# Reading an antibody interface, substitution by substitution

The target is a DUF4031 domain-containing protein from Pseudomonadota.

Target sequence: MTVYVDRPRWRLGRMVMCHMAADSIPELHAMAEALGVRRWFQDKPGRPHYDISKATRARAVALGAREVSSRALIEALQRANK

Starting antibody Fv, with the heavy and light chains each numbered sequentially: VH: EVQLVQSGAEVKKPGESLKISCKGSGYTFTKYIIGWVRQMPGKGLEWMGMIFPGDSFTRYSPSFQGQVTISADKSITTAYLQWSSLKASDTAMYYCARFLNRDGMNAFAPWGQGTLVTVSS VL: DIVMTQTPLSSPVTLGQPASISCRSSQSLQRSDGDNDLSWLQQRPGQPPRLLIYKGSNRYSGVPDRFSGSGAGTDFTLKISRVEAEDVGVYYCMQTLLLPITFGGGTKVEIK

Predicted complex (target, then binder):
Amino acid sequence: MTVYVDRPRWRLGRMVMCHMAADSIPELHAMAEALGVRRWFQDKPGRPHYDISKATRARAVALGAREVSSRALIEALQRANK
Amino acid sequence: EVQLVQSGAEVKKPGESLKISCKGSGYTFTKYIIGWVRQMPGKGLEWMGMIFPGDSFTRYSPSFQGQVTISADKSITTAYLQWSSLKASDTAMYYCARFLNRDGMNAFAPWGQGTLVTVSS
Amino acid sequence: DIVMTQTPLSSPVTLGQPASISCRSSQSLQRSDGDNDLSWLQQRPGQPPRLLIYKGSNRYSGVPDRFSGSGAGTDFTLKISRVEAEDVGVYYCMQTLLLPITFGGGTKVEIK
Repeated sequence: MTVYVDRPRWRLGRMVMCHMAADSIPELHAMAEALGVRRWFQDKPGRPHYDISKATRARAVALGAREVSSRALIEALQRANK
Repeated sequence: EVQLVQSGAEVKKPGESLKISCKGSGYTFTKYIIGWVRQMPGKGLEWMGMIFPGDSFTRYSPSFQGQVTISADKSITTAYLQWSSLKASDTAMYYCARFLNRDGMNAFAPWGQGTLVTVSS
Repeated sequence: DIVMTQTPLSSPVTLGQPASISCRSSQSLQRSDGDNDLSWLQQRPGQPPRLLIYKGSNRYSGVPDRFSGSGAGTDFTLKISRVEAEDVGVYYCMQTLLLPITFGGGTKVEIK
């Protein structure tokens, strides 16, 4: 699998958020397009990702995203940025 | 056993509305995307769009955006495809299918039996 | 949109002989993990489509082993090692890498 989502966390008041990352930028953006998510990824050198809601996370999983721990997501990001 | 059972054949006139159904059973309906596919007489397959029944999130093929409405009622495990005003060119077979995402399969199974829609004066 | 091109349009085959169907995509269907988002479907006369192959080469449950898929990237092949009467129908490739989901034009397999 090439797209990953981590655990939902407390964020922005009542919204529960998580991170979505991928093995490559093109794959990350393709999933975001499929989800109807605007290009609101965080500009972090070596850690490109989207912040997504719990509802969007469920949709991503239905489209084939892999559920991972936050640690595993960081490790995958490190591999992808080599 | 996982099944998708579609509503029966329809004969309509241009300008009439229509809502056809696809009832899922044998699996957790709210966990899987349902896609709709058109097959015009003697032609190939065309993806029309999809719905995630868990929250009714929908996406449409650009060719069908604004032409049809995809919806679902999760309380009766049923997805719908509907037209507000049918055209003769809507005459086709319509299939629903479940999108499998397990282990990166990314494929449709099972398919419904199809609903033939005939629109003629 | 990813364009899917199938050849041949029609494949008349003698019973018991092999058939080979080609599918080409306008861009690579291969993901970073090496898997391909390419499926093969069978549509027998008067029946709905049926999944045969997923990920380019994996047989779906209940599909006879005379069906095999191969290829990667932009070039994929479905083979039927020994065509049986029940294999008559139209075969489609389908990509699920990007929306909109797109299909090949179909290949009609028939017994001559």

All structures and outcomes here are computed rather than measured, with each candidate judged by its predicted binding interface.

## 1. Heavy I33W

What happens when heavy Ile33, in CDR-H1, becomes a tryptophan? The result is a large predicted gain, and this candidate replaces the starting design as the reference for comparison.

The isoleucine rests against Ala62 and Leu63 on a target helix. Tryptophan keeps those contacts, extends to target Arg59 and forms a hydrogen bond with that residue's backbone. Its indole ring offers both a broad nonpolar face and an NH donor, a combination that appears to suit this stretch of helix.

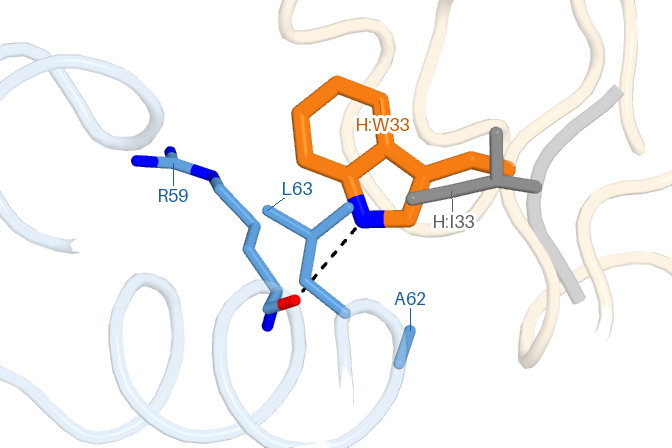
Heavy I33W is shown with the old side chain in gray, the new one in orange, and target Arg59, Ala62 and Leu63 in blue. Dashes in these pictures mark polar contacts in a single prediction; the text counts only contacts that most of the models share.

## 2. Heavy W33F

How does a different aromatic ring fare at the same position, with heavy W33F? This candidate is predicted to bind worse, so the tryptophan stays.

Phenylalanine still touches target Arg59, Ala62 and Leu63, but its ring has no donor, and the hydrogen bond to the backbone disappears. That suggests the bond is part of tryptophan's advantage, although the larger ring may also contribute.

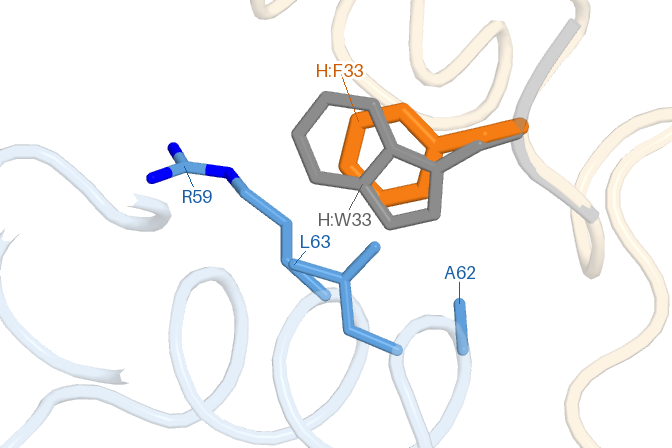
Heavy W33F is shown beside target Arg59, Ala62 and Leu63.

## 3. Heavy K31W

What does tryptophan do nearby in CDR-H1, in place of heavy Lys31? It brings a large predicted loss, and the reference keeps its lysine.

Both side chains only graze target Ala62, so the contacts do not explain the result. Evidently a position can matter in the predictions even when it makes little direct contact.

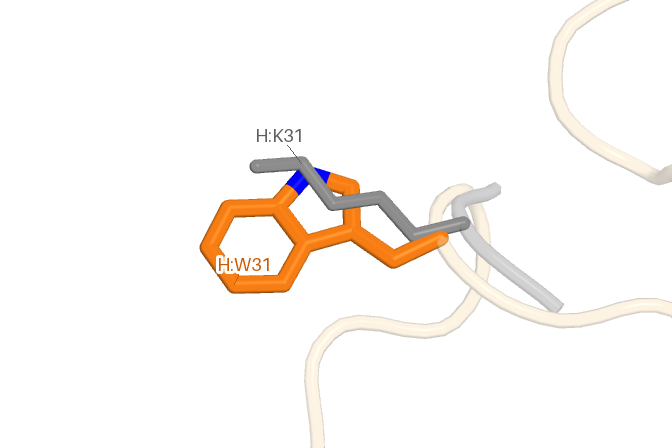
Heavy K31W is shown with no target residue close enough to be drawn.

## 4. Heavy D55R

What follows from reversing a charge in CDR-H2 with heavy D55R? The candidate is predicted to bind far worse and is set aside.

Heavy Asp55 forms a salt bridge with target Arg59. With arginine in its place, the antibody adopts a different pose, and the new side chain lies against target Pro26. A likely reason is that an attraction between opposite charges has become a repulsion, making the original arrangement less favorable.

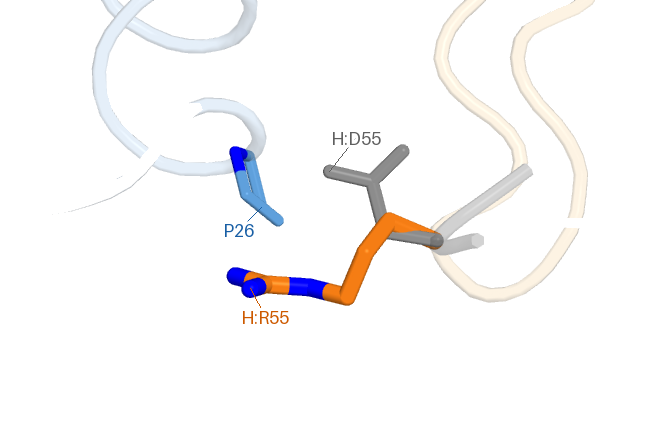
Heavy D55R is shown near target Pro26, with the old binder laid onto the new pose.

## 5. Light D33N

How does the design respond when light Asp33, in CDR-L1, becomes a neutral asparagine? It is predicted to bind better, and light D33N joins heavy I33W in the reference.

The aspartate touches target Met1 and Thr2 and hydrogen-bonds to the Met1 backbone. Asparagine retains only the Thr2 contact, but other residues pick up new ones. Light Arg31 now meets target Met1 and hydrogen-bonds to Thr2, while light Leu98 reaches target Ala30. The benefit may therefore be indirect: removing a nearby negative charge could leave the arginine freer to engage the target.

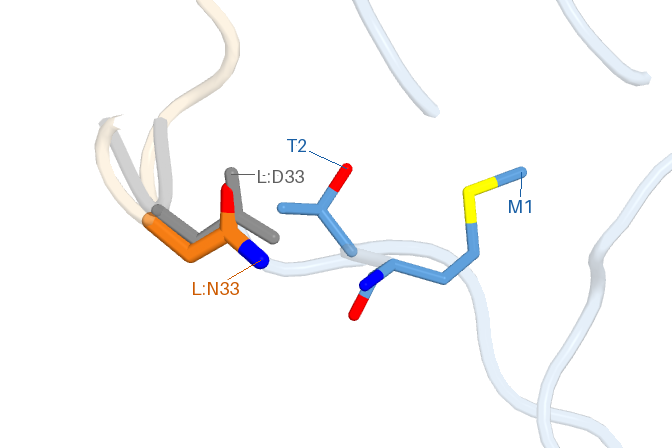
Light D33N is shown with target Met1 and Thr2.

## 6. Light L99V

Does it matter if light Leu99, in CDR-L3, is shortened to valine? Predicted binding is essentially unchanged, and the reference retains leucine.

Leucine sits against target Ala34, whereas valine touches both Glu33 and Ala34. Heavy Arg59 also gains a salt bridge with target Glu33. These additions bring no clear benefit, perhaps because charged groups give up favorable interactions with water when they pair.

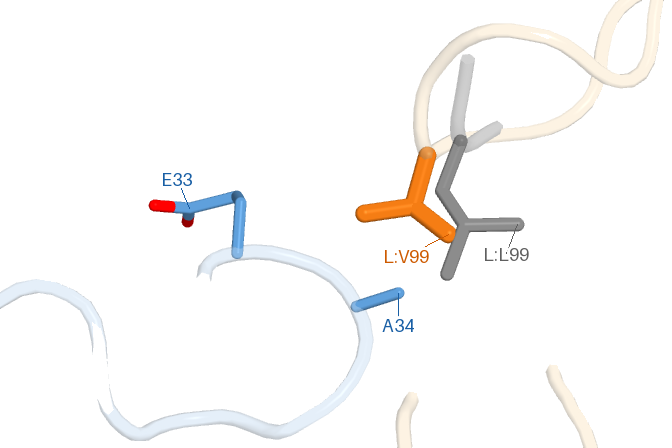
Light L99V is shown next to target Glu33 and Ala34.

## 7. Light R31T

What is the effect of exchanging light Arg31, in CDR-L1, for threonine? A large predicted loss follows, so arginine remains.

Arginine lies along target Met1 and Thr2 and hydrogen-bonds to the latter. Threonine makes only glancing contact with those residues and with target Glu27. Its hydroxyl can form hydrogen bonds, but the side chain is probably too short to hold the target's N-terminus as arginine does.

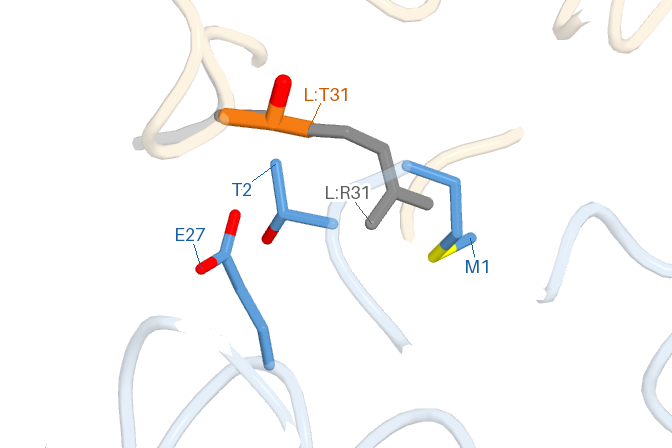
Light R31T is shown with target Met1, Thr2 and Glu27.

## 8. Light S32H

What if the neighboring light Ser32 becomes histidine? The model predicts worse binding, and the substitution is not kept.

Serine hydrogen-bonds to target Glu27 through both its backbone and its side chain. Histidine preserves the backbone bond and leans against target Asp23 and Ser24, but loses the side-chain bond. The added surface seems a poor trade for a small hydroxyl well placed beside a carboxylate.

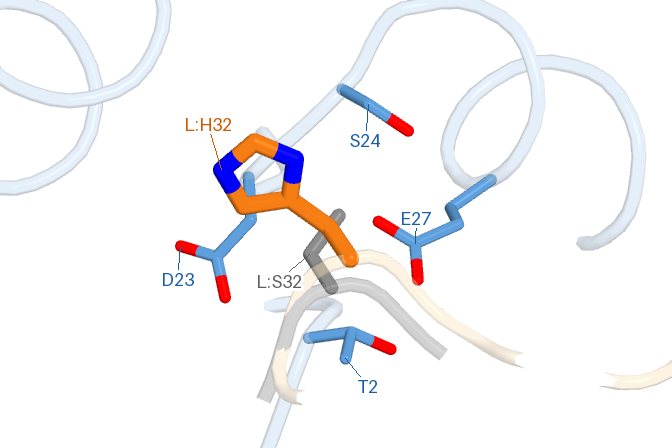
Light S32H is shown among target Thr2, Asp23, Ser24 and Glu27.

## 9. Light R31N

How does an amide serve in place of the CDR-L1 arginine, with light R31N? This candidate is predicted to bind far worse, leaving the reference as it is.

Asparagine merely brushes target Met1 and Glu27, and arginine's hydrogen bond to target Thr2 is gone. Together with the threonine result, this suggests that polarity alone is insufficient here. Arginine's length, its charge or both may be needed.

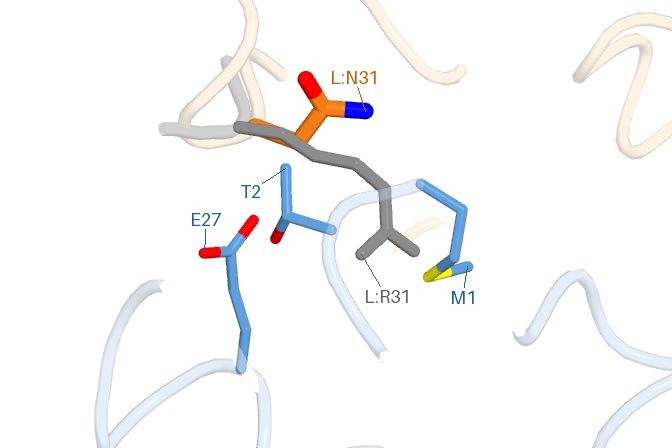
Light R31N is shown alongside target Met1, Thr2 and Glu27.

## 10. Heavy F57T

What comes of replacing heavy Phe57, in CDR-H2, with a small polar threonine? The predicted loss is large, and phenylalanine stays.

The ring contacts target Leu35 and Arg59. Threonine still touches that arginine and adds a hydrogen bond to it, but no longer reaches the leucine. Elsewhere, heavy Asp55 settles against target Arg59, while heavy Arg59 bonds to the backbone of target Leu35 and touches Gly36. These new interactions apparently cannot replace the nonpolar cover that the ring provides.

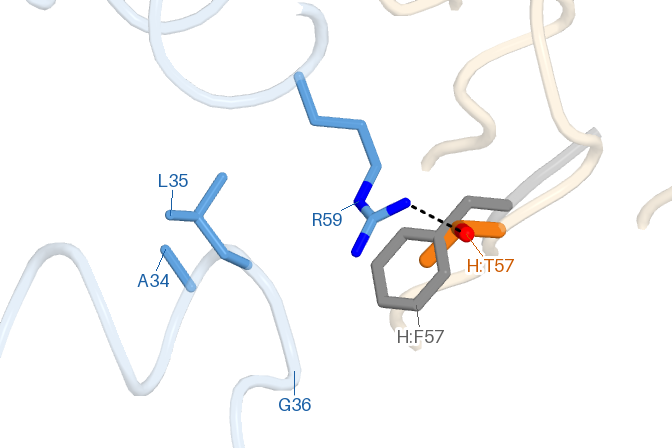
Heavy F57T is shown with target Ala34, Leu35, Gly36 and Arg59.

## 11. Heavy F52W and F57V

What happens when one CDR-H2 side chain grows and another shrinks, with heavy F52W and F57V together? The pair is predicted to bind far worse, and neither substitution is carried forward.

In the reference, heavy Phe52 covers target Ala58, Arg59 and Ala62, while heavy Phe57 meets target Leu35 and Arg59. The candidate cannot be placed reliably on the target, so its contacts are unknown. Crowding by tryptophan and lost coverage with valine are both plausible, but their effects cannot be separated.

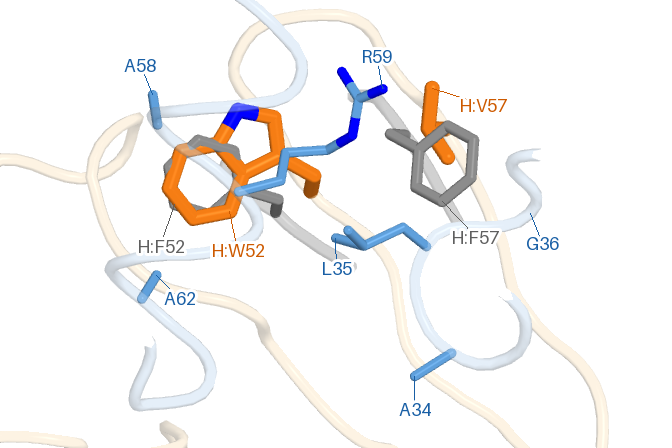
Heavy F52W and F57V are shown with target residues including Leu35, Ala58, Arg59 and Ala62.

## 12. Light S32R

How does a long, positive side chain fare in CDR-L1 with light S32R? It gives a predicted loss, so serine is retained.

Arginine touches target Asp23 and hydrogen-bonds to the backbones of target Asp23 and Arg79. The backbone bond to target Glu27 survives, but serine's side-chain bond does not. Light Arg31 also trades its contact with target Met1 for one with Glu27. Since histidine and arginine both forfeit the hydroxyl's bond, that interaction is a likely reason for the preference for serine.

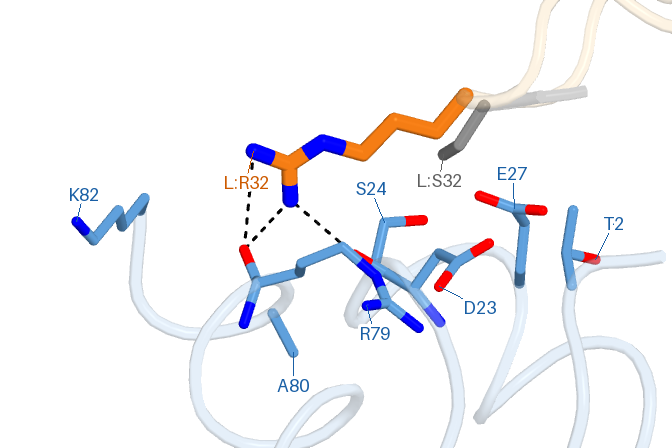
Light S32R is shown with target residues including Asp23, Glu27 and Arg79.

## 13. Heavy N101G and light I101P

What results from changing both CDR3 loops, with heavy N101G and light I101P? The combination yields a predicted gain, and both substitutions enter the reference.

Heavy Asn101 rests against target Ala62, whereas glycine only skims the stretch from Val61 to Gly64. Its neighbor, heavy Arg102, gains a backbone-to-backbone hydrogen bond with target Ala62, while heavy Arg59 stops leaning on target Ala34. Neither isoleucine nor proline at light position 101 makes lasting contact with the target.

Glycine's flexibility may let CDR-H3 bring its backbone to the helix, and proline may stiffen CDR-L3. Because the substitutions arrive together, neither can be credited alone.

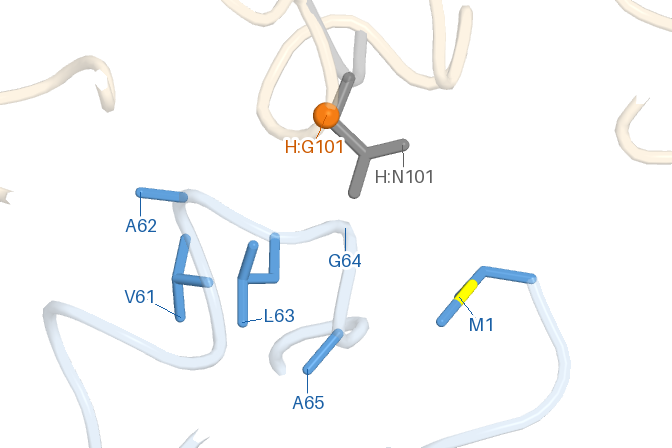
Heavy N101G is shown with target residues including Val61, Ala62, Leu63 and Gly64.

## 14. Light R31Y and N33F

What do aromatic rings do in CDR-L1, with light R31Y and N33F? Predicted binding falls sharply, and the reference is unchanged.

Light Arg31 and Asn33 both engage the target's N-terminus. Tyrosine lies instead against target Pro26 and Glu27, and phenylalanine finds no consistent partner. Between them, light Ser32 loses its backbone and side-chain hydrogen bonds to target Glu27. The pair seems to disrupt the loop's polar network, though each substitution's share is unknown.

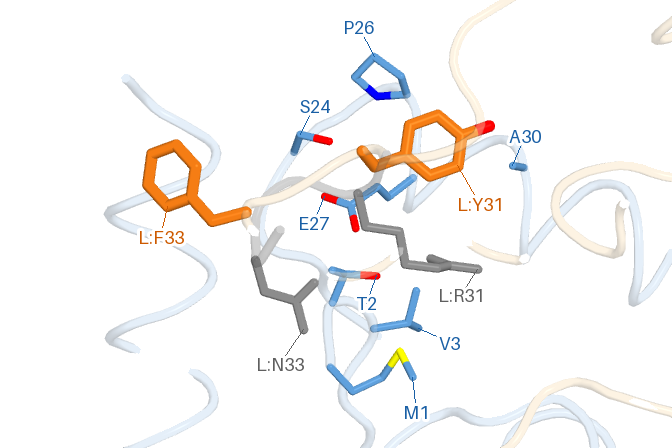
Light R31Y and N33F are shown with target residues including Met1, Thr2, Pro26 and Glu27.

## 15. Heavy D55T and F57Y

How does CDR-H2 respond to the hydroxyl-bearing side chains of heavy D55T and F57Y? The outcome is a large predicted loss, and neither is adopted.

In the reference, heavy Asp55 pairs with target Arg59, and heavy Phe57 contacts that arginine and target Leu35. The candidate's pose is too uncertain to give new contacts. Threonine cannot form a salt bridge, which may account for some of the loss, but the tyrosine could also contribute.

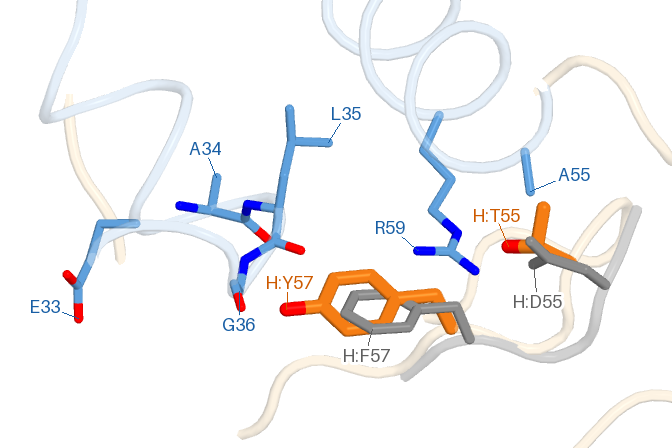
Heavy D55T and F57Y are shown near target residues including Leu35 and Arg59, with the candidate laid onto the earlier design's pose.

## The resulting design and what the target favors

The best design in the series carries heavy I33W and N101G with light D33N and I101P. It is predicted to bind far better than the starting design, and its interface is modelled with confidence.

Final sequence: VH: EVQLVQSGAEVKKPGESLKISCKGSGYTFTKYWIGWVRQMPGKGLEWMGMIFPGDSFTRYSPSFQGQVTISADKSITTAYLQWSSLKASDTAMYYCARFLGRDGMNAFAPWGQGTLVTVSS VL: DIVMTQTPLSSPVTLGQPASISCRSSQSLQRSNGDNDLSWLQQRPGQPPRLLIYKGSNRYSGVPDRFSGSGAGTDFTLKISRVEAEDVGVYYCMQTLLLPPTFGGGTKVEIK

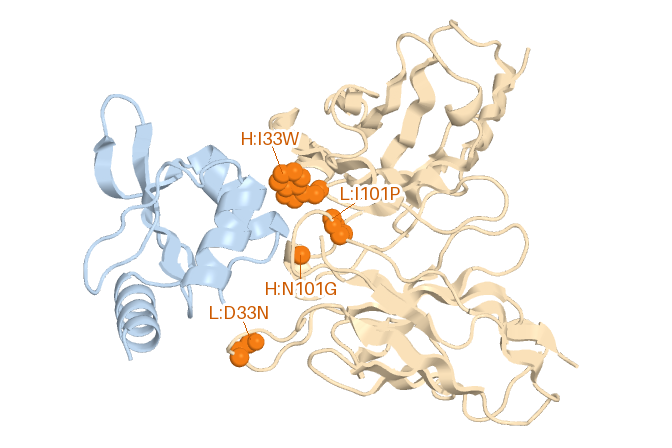
The whole final complex is shown with the target in pale blue, the binder in pale orange and the side chains that differ from the start as orange spheres.

Along the target helix from Ala58 to Leu63, the predictions favor aromatic side chains supported by well-placed polar groups. Heavy Trp33, Phe52, Phe57 and Phe99 supply the rings, with tryptophan also bonding to the target backbone. Heavy Asp55 provides a negative partner for target Arg59. Glycine at heavy 101 and proline at light 101 are favored as a pair, accompanied by a backbone bond from heavy Arg102 to target Ala62.

Around target Met1, Thr2 and Glu27, the predictions favor a polar CDR-L1: a long arginine at light 31, a small serine at light 32 and a neutral asparagine over aspartate at light 33. Heavy Arg59 and light Leu99 complete the interface near target Ala34, where valine serves about as well as the leucine.

The predictions argue against a positive charge at heavy 55, a small side chain at heavy 57, tryptophan at heavy 31, short side chains at light 31, bulky ones at light 32, and paired aromatics at light 31 and 33. Above all, they favor preserving the aromatic cover and specific polar bonds over trading them for extra contacts.